Q: The target is a bacterial anti-sigma factor antagonist: MKTKVLEKYNAVIIELKGDVMGGDDTKEFNQLLHKLIEEGKKNVVIDLGEVKFMNSSGLGMLISGLTTIKRENGSLKLANVTERIESLLIITKLITIFESYDSVDEAIKSFS
The starting design is a 76-residue minibinder: QSVVEELEEQLEEEEKFDDEASRILRKFYREALDEFIRKEGDSDNRAKAIDKINELFVKKLVESPEYEALLKKLQQ

Co-folded model of the target and the binder:
């Protein structure tokens, strides 16, 4: 998994690319979120547009990130969820837990 | 390295994450992997094996009281 961090308006965009399968990627992701929280940056958008596959560790990473951000009174939202990942969120019942938007820009607007 | 060995190694690496969500997801993925091994054995088709293990994982996960309780906590 590769990550790229952008800032746009009042939000931080974390772009994920490749398969989200856990391991060291989960540690890096958790460290990134804690750094953002320390910097007072608590409006987070996860861009999943280049994520084609996710396993149990990937789902755990997203849930853990959501929990971490919510605990600090922030928001974590998903954007550009692919058809395969959306199906996974539906069948695991996580679609009711995460706010998902068709684009990063729509997710950013939701923080207003 | 076989698909089974790869996934077992990955599960061992994830044991250092002991939050409730990680523990529940890992438990049911382990159960799915064990069932796959019992029913199908080692597989040469990595993509097919992973898809089948994930199908088993999701079925076991969404039927569990532990996962239902986790989802209720996350909705608060």
């Amino acid at each position: 998994m590769k990550t790229k961090v952008l800032e746009k308006y009042n939000a931080v965009i974390i772009e994920l690319k490749g398969d989200v399968m856990g391991g060291d990627d989960t540690k890096e992701f958790n460290q990134l979120l804690h750094k953002l929280i320390e910097e007072g940056k608590k409006n987070v958008v996860i861009d999943l547009g280049e994520v084609k596959f996710m396993n149990s560790s990937g789902l755990g990473m997203l849930i853990s990130g959501l929990t971490t951000i919510k605990r600090e009174n922030g928001s974590l939202k998903l954007a550009n969820v692919t058809e395969r990942i959306e199906s996974l969120l539906i069948i695991t019942k996580l679609i009711t837990i995460f706010e998902s938007y068709d684009s990063v820009d729509e997710a950013i607007k939701s923080f207003s | 390295q076989s698909v089974v060995e790869e996934l077992e190694e990955q599960l061992e690496e994830e044991e250092k994450f002991d939050d409730e969500a990680s523990r529940i997801l890992r438990k049911f993925y382990r159960e799915a992997l064990d069932e796959f091994i019992r029913k199908e054995g080692d597989s040469d088709n990595r993509a097919k094996a992973i898809d089948k293990i994930n199908e088993l994982f999701v079925k076991k996960l969404v039927e569990s009281p532990e996962y239902e309780a986790l989802l209720k906590k996350l909705q608060q």
What does the site look like?

A: It combines hydrophobic target residues, including M21, F53, L59, I63, I91 and I97, with polar ones such as S56, S57 and T92 and charged ones such as D19 and R84. Every structure and outcome here is a computed prediction, not an assay result.

Q: Each step starts from the best design so far, the incumbent. The first swap is V62→Y, in binder helix 3, where valine rests against target T92. Where does the variant land?

A: On par in predicted binding, so V62 stays. The tyrosine touches target I91 and K93 and hydrogen-bonds to the I91 backbone, but binder positions 58 and 62 both lose target T92. The gains and losses may cancel.

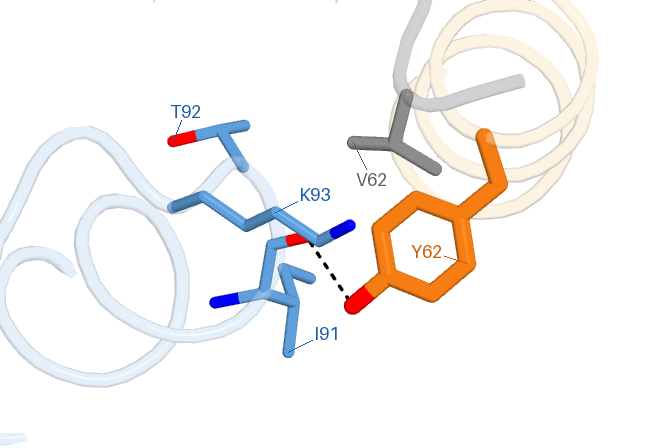
V62→Y beside target I91, T92 and K93, with the old side chain gray, the new one orange and target residues blue. Only one of the repeated predictions is pictured each time, with dashes for its possible hydrogen bonds; a bond that most other predictions lack is treated as absent in the text.

Q: Binder F17, in a loop, lies against target T26 and K27. Which way does F17→E shift affinity?

A: Upward, by prediction, and this becomes the incumbent. The glutamate has no steady partner, though binder D19 gains a hydrogen bond to target S64. An acid probably suits this polar, lysine-bearing patch better than an aromatic ring.

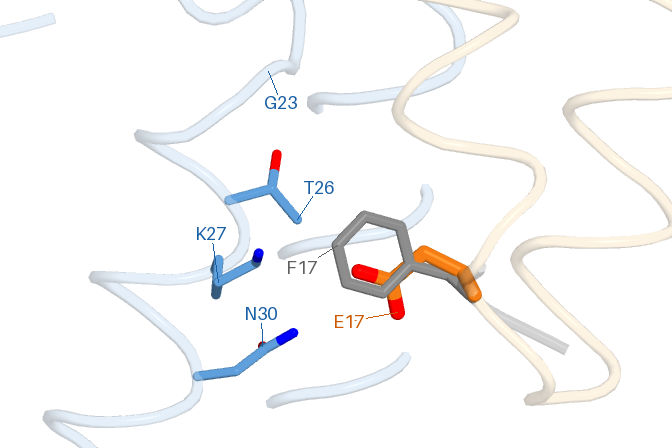
F17→E near target T26, K27 and N30.

Q: L74, in binder helix 4, contacts target I63 and I97, and its backbone hydrogen-bonds to target K70. In what direction, if any, does L74→M move binding?

A: Far downward in the prediction, so leucine stays. The variant cannot be placed reliably on the target. A longer, more flexible methionine may fit poorly between the two isoleucines.

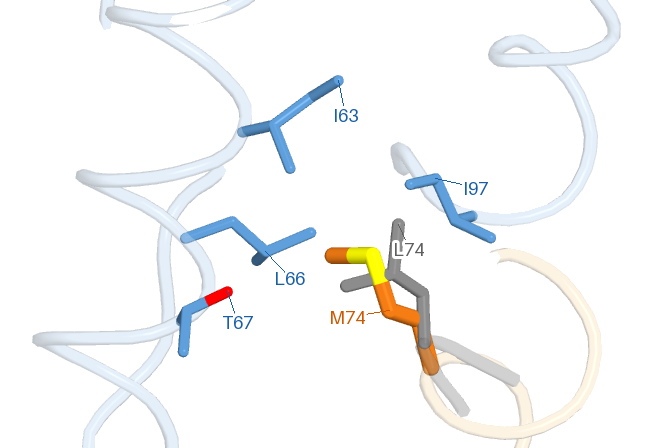
L74→M near target I63, L66, T67 and I97.

Q: Binder E14, in helix 1, hydrogen-bonds to target S57, while binder K39, in helix 2, has no lasting contact. Do E14→S and K39→E together weaken binding?

A: No, they are predicted to strengthen it, and both carry forward. The serine only grazes target S57, and E39 still lacks a partner. Binder E17 now reaches target T26, and binder N54 reaches target L88. A smaller residue at 14 may let the binder settle closer, but neither swap can be credited alone.

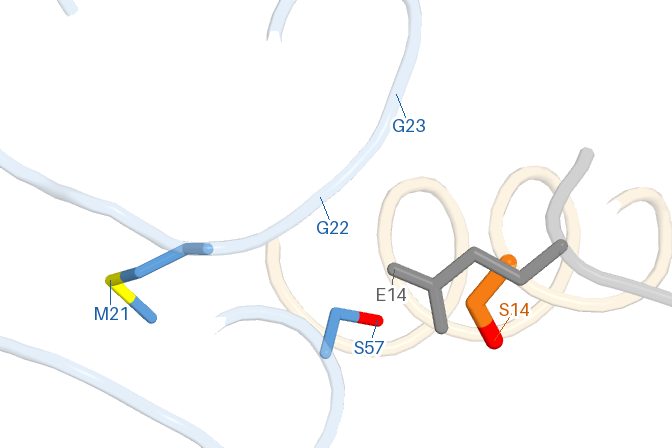
E14→S near target M21, G23 and S57.

Q: L71, in binder helix 4, leans on target K93. Would L71→K bind better or worse than the incumbent?

A: Far worse, as modelled, and it is dropped. No dependable pose emerges. Lysine plausibly gives up hydrophobic contact while putting one positive charge beside another.

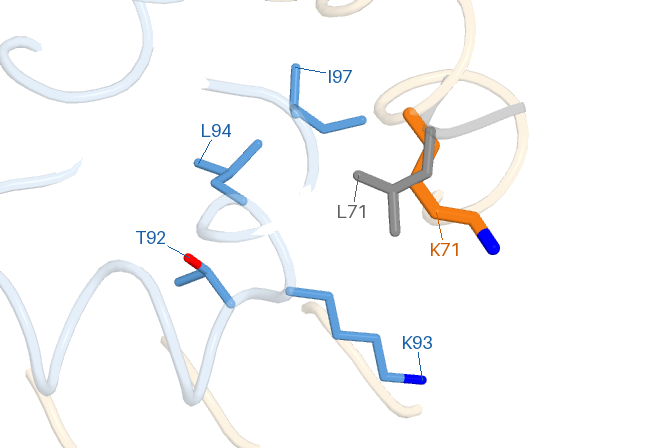
L71→K laid onto the earlier design's pose, near target K93, L94 and I97.

Q: Binder Q10, in helix 1, touches target M21. Binder Y67, in helix 4, rests on target T92 and hydrogen-bonds to its backbone. Where does Q10→V with Y67→F land?

A: Far below the incumbent in predicted binding, so neither is kept. The bound arrangement is uncertain. Phenylalanine lacks the hydroxyl for that hydrogen bond, a possible cause, though this step cannot separate the swaps.

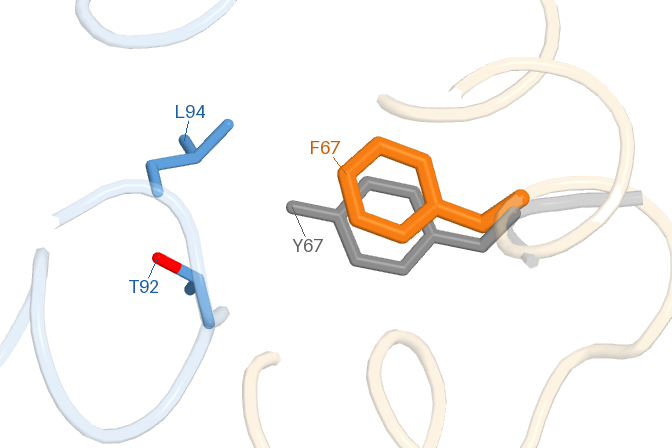
Y67→F laid onto the earlier design's pose, near target T92 and L94.

Q: Binder E17 now lies against target T26. Which way does E17→F shift affinity?

A: Predicted affinity drops steeply, so glutamate stays. The ring meets target T26 and K27 again, but binder Q10 loses target M21 and binder N54 loses target L88. Accommodating it may pull other parts of the interface out of place.

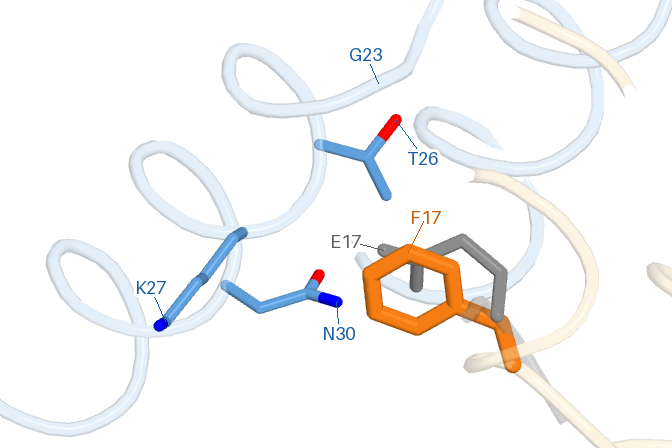
E17→F near target T26, K27 and N30.

Q: I50, in binder helix 3, contacts target M21 and F53. Q75, in binder helix 4, contacts target I97. How, if at all, do I50→V and Q75→L move binding?

A: Sharply downward in the prediction, and both are discarded. With no trustworthy pose, contacts cannot explain it. Valine may cover the hydrophobic patch less fully, but either swap could be responsible.

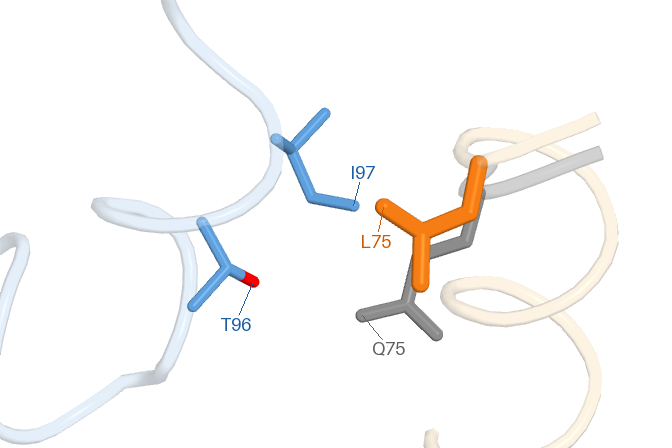
Q75→L near target T96 and I97.

Q: L25, in binder helix 2, sits against target S56 and L59. R46, in binder helix 3, forms a salt bridge with target D19. Do L25→Y and R46→L weaken binding?

A: Yes, the predicted loss is large, and the incumbent stands. The variant's placement is unresolved. Tyrosine may crowd the target surface and leucine cannot keep the salt bridge, so either could contribute.

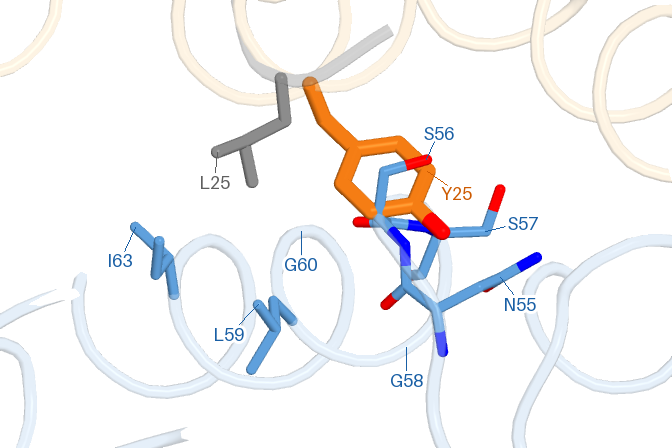
L25→Y laid onto the earlier design's pose, near target S56, L59, G60 and I63.

Q: Take Y67→F alone, at the tyrosine that bonds to the backbone of target T92. Better or worse?

A: Far worse in computed binding, so tyrosine stays. Again there is no reliable pose. Only a hydroxyl is removed, which suggests that its hydrogen bond is an anchor.

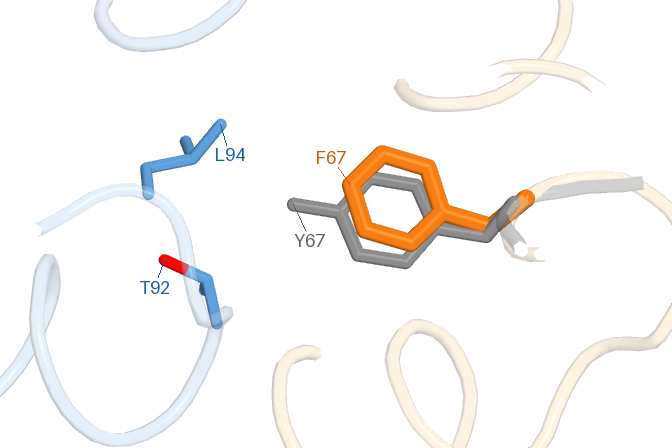
Y67→F alone, laid onto the earlier design's pose beside target T92 and L94.

Q: Binder Q10 touches target M21, and D51, in binder helix 3, forms a salt bridge with target R84. Where does Q10→S with D51→H land?

A: Far below the incumbent, by prediction, and neither carries forward. Serine only brushes target M21, histidine finds no steady partner, and contacts elsewhere with target F53, N55 and S64 disappear. The lost charge pair is a plausible cause, though the shorter residue at 10 may share the blame.

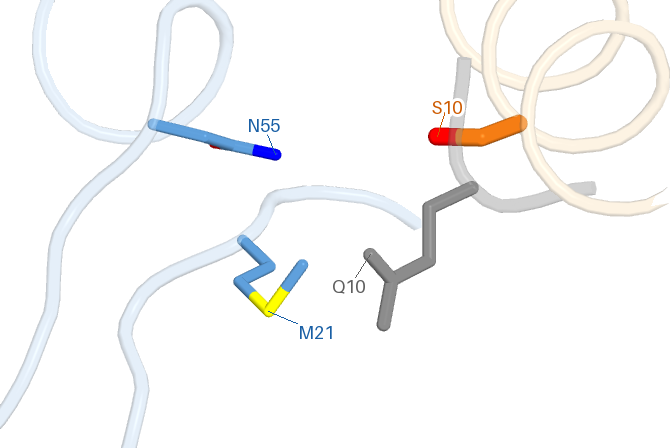
Q10→S near target M21 and N55.

Q: Binder S14 makes only glancing contact with target S57. Which way does S14→L shift affinity?

A: Affinity is expected to fall a long way, so serine stays. The complex cannot be modelled with confidence. Leucine may be too bulky or too nonpolar beside target G22, G23 and S57.

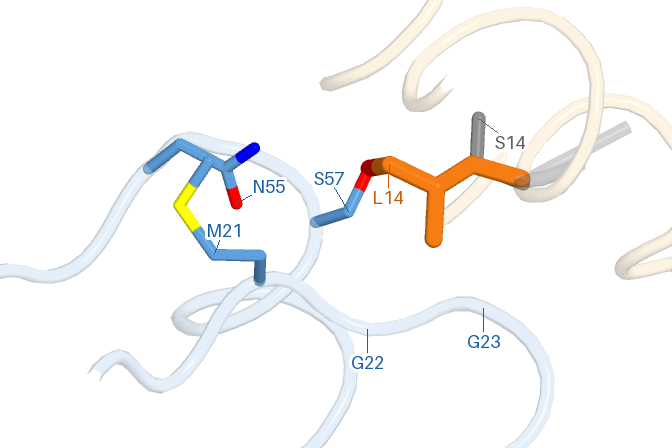
S14→L near target G22, G23, N55 and S57.

Q: Binder R46 pairs with target D19. In what direction, if any, does R46→Y move binding?

A: Strongly downward, as computed, and arginine is retained. No clear binding arrangement appears. A neutral ring cannot replace the positive charge, so the salt bridge probably matters.

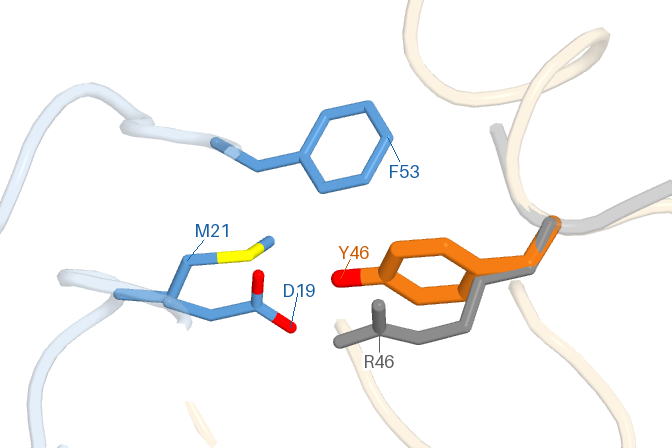
R46→Y laid onto the earlier design's pose, near target D19, M21 and F53.

Q: V58, in binder helix 3, rests on target I91 and T92, and binder L71 on target K93. Do V58→I and L71→D weaken binding?

A: Yes, greatly in the prediction, and both are dropped. The pose is uncertain. Position 71 may dislike charge of either sign, but added bulk at 58 could also hurt.

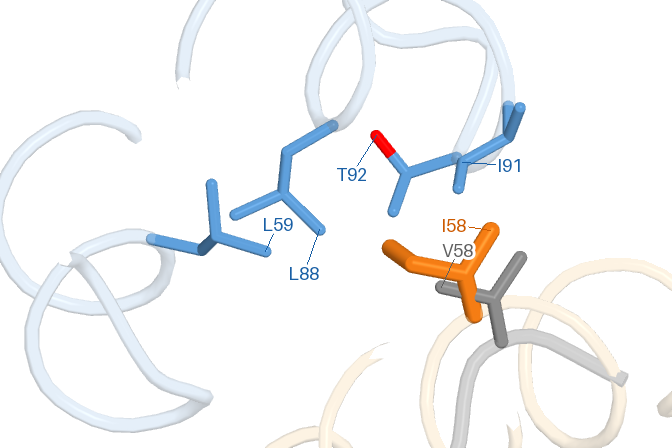
V58→I laid onto the earlier design's pose, near target L88, I91 and T92.

Q: R26, in binder helix 2, just skims target S56. Would R26→M bind better or worse?

A: Worse, by prediction, so arginine stays. Methionine contacts target S56 and S57, and binder S14 gains hydrogen bonds to target G23 and S57. However, contacts with target M21, L88 and T92 are lost, which may outweigh those gains.

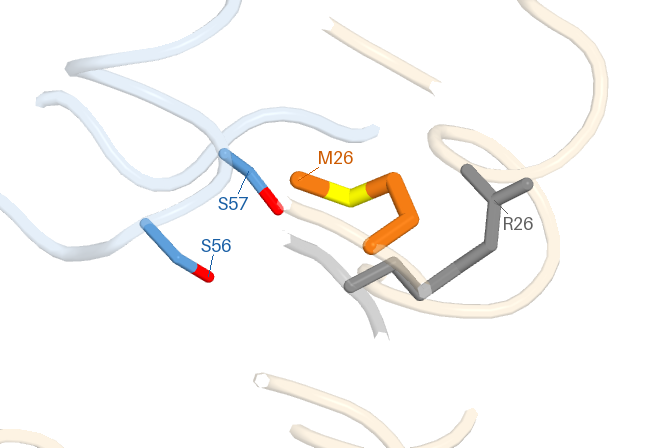
R26→M near target S56 and S57.

Q: Y29, in binder helix 2, lies across target N55 and S56, and binder I50 across target M21 and F53. Where does Y29→E with I50→V land?

A: Below the incumbent in predicted binding, and neither is kept. Glutamate hydrogen-bonds to the side chain and backbone of target S56 but gives up target N55. Valine keeps target F53 and loses target M21. The new polar bonds may not repay the lost packing, though each swap's share is unknown.

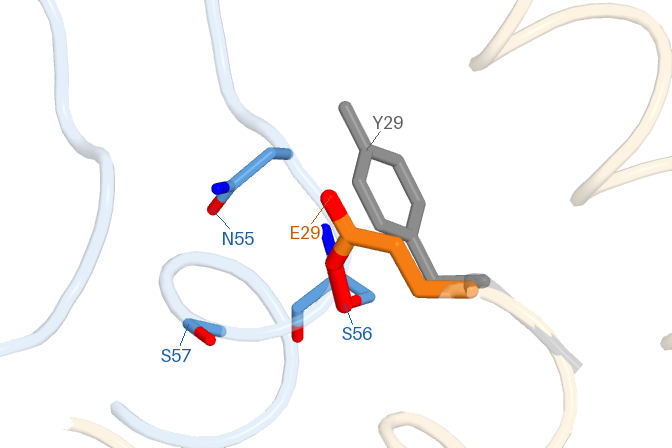
Y29→E near target N55, S56 and S57.

Q: Binder L74 still sits against target I63 and I97. Which way does L74→V shift affinity?

A: Far downward, as modelled, so leucine remains. The variant has no convincing placement. Since both shorter valine and flexible methionine fare badly, this spot seems to need leucine's shape as well as its hydrophobicity.

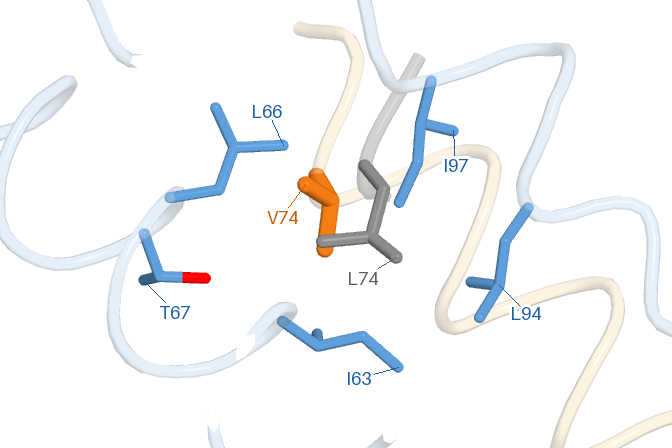
L74→V near target I63, L66, L94 and I97.

Q: Binder V58 contacts target I91 and T92. How, if at all, does V58→G move binding?

A: Far upward in the prediction, making this the incumbent. Glycine hardly reaches either residue, but binder F57 and L61 now meet target T92, and binder V62 meets target K93. Binder D19 loses its bond to target S64. Glycine usually costs helix stability, yet removing the side chain probably lets its neighbours close in.

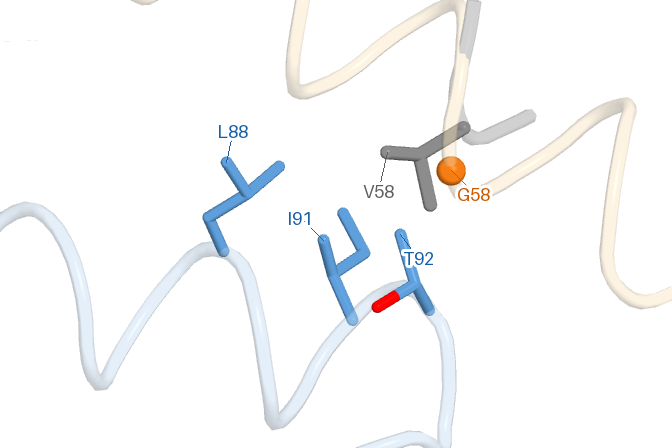
V58→G near target L88, I91 and T92.

Q: In this incumbent, binder Y67 still touches target T92 and bonds to its backbone. Does Y67→F weaken binding here?

A: Yes, predicted binding is much weaker, so tyrosine stays. Phenylalanine lies against target T92 and L94, but the hydrogen bond is gone and binder L71 loses target I97. Ring contact alone appears insufficient.

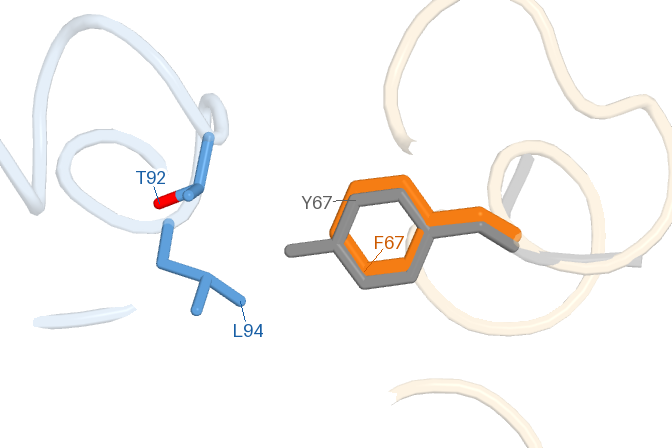
Y67→F near target T92 and L94.

Q: Which design is best overall?

A: The one carrying E14→S, F17→E, K39→E and V58→G: QSVVEELEEQLEESEKEDDEASRILRKFYREALDEFIREEGDSDNRAKAIDKINELFGKKLVESPEYEALLKKLQQ
It is predicted to bind far better than the start, with a confidently modelled interface.

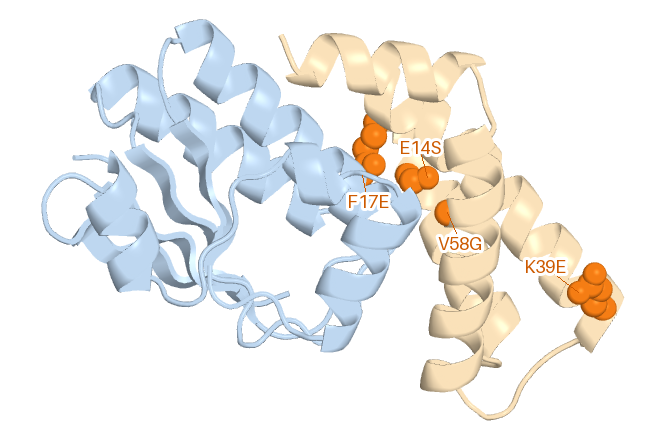
The final complex, with the target pale blue, the binder pale orange and side chains that differ from the start as orange spheres.

Q: So what does this target want from a binder?

A: The predictions favor an interface carried largely by binder helices 3 and 4. In helix 4, that means tyrosine at 67 to bond with the backbone of target T92, leucine at 71 against target K93 and I97, and leucine at 74 against target I63 and I97. In helix 3, it means arginine at 46 for target D19, and glycine at 58 so that neighbouring hydrophobic side chains can reach target T92.

Less certainly, because the evidence comes from paired swaps, they favor aspartate at binder 51 for target R84, isoleucine at 50 over target M21 and F53, and a small polar residue at 14. Glutamate suits binder 17, where it ends up hydrogen-bonded to target T26 and S57.

On the binder, the predictions argue against phenylalanine at 17 or 67, leucine at 14, methionine at 26, lysine at 71, methionine or valine at 74, and swaps that break the salt bridges. Added contacts at one spot do not reliably help when packing is lost elsewhere.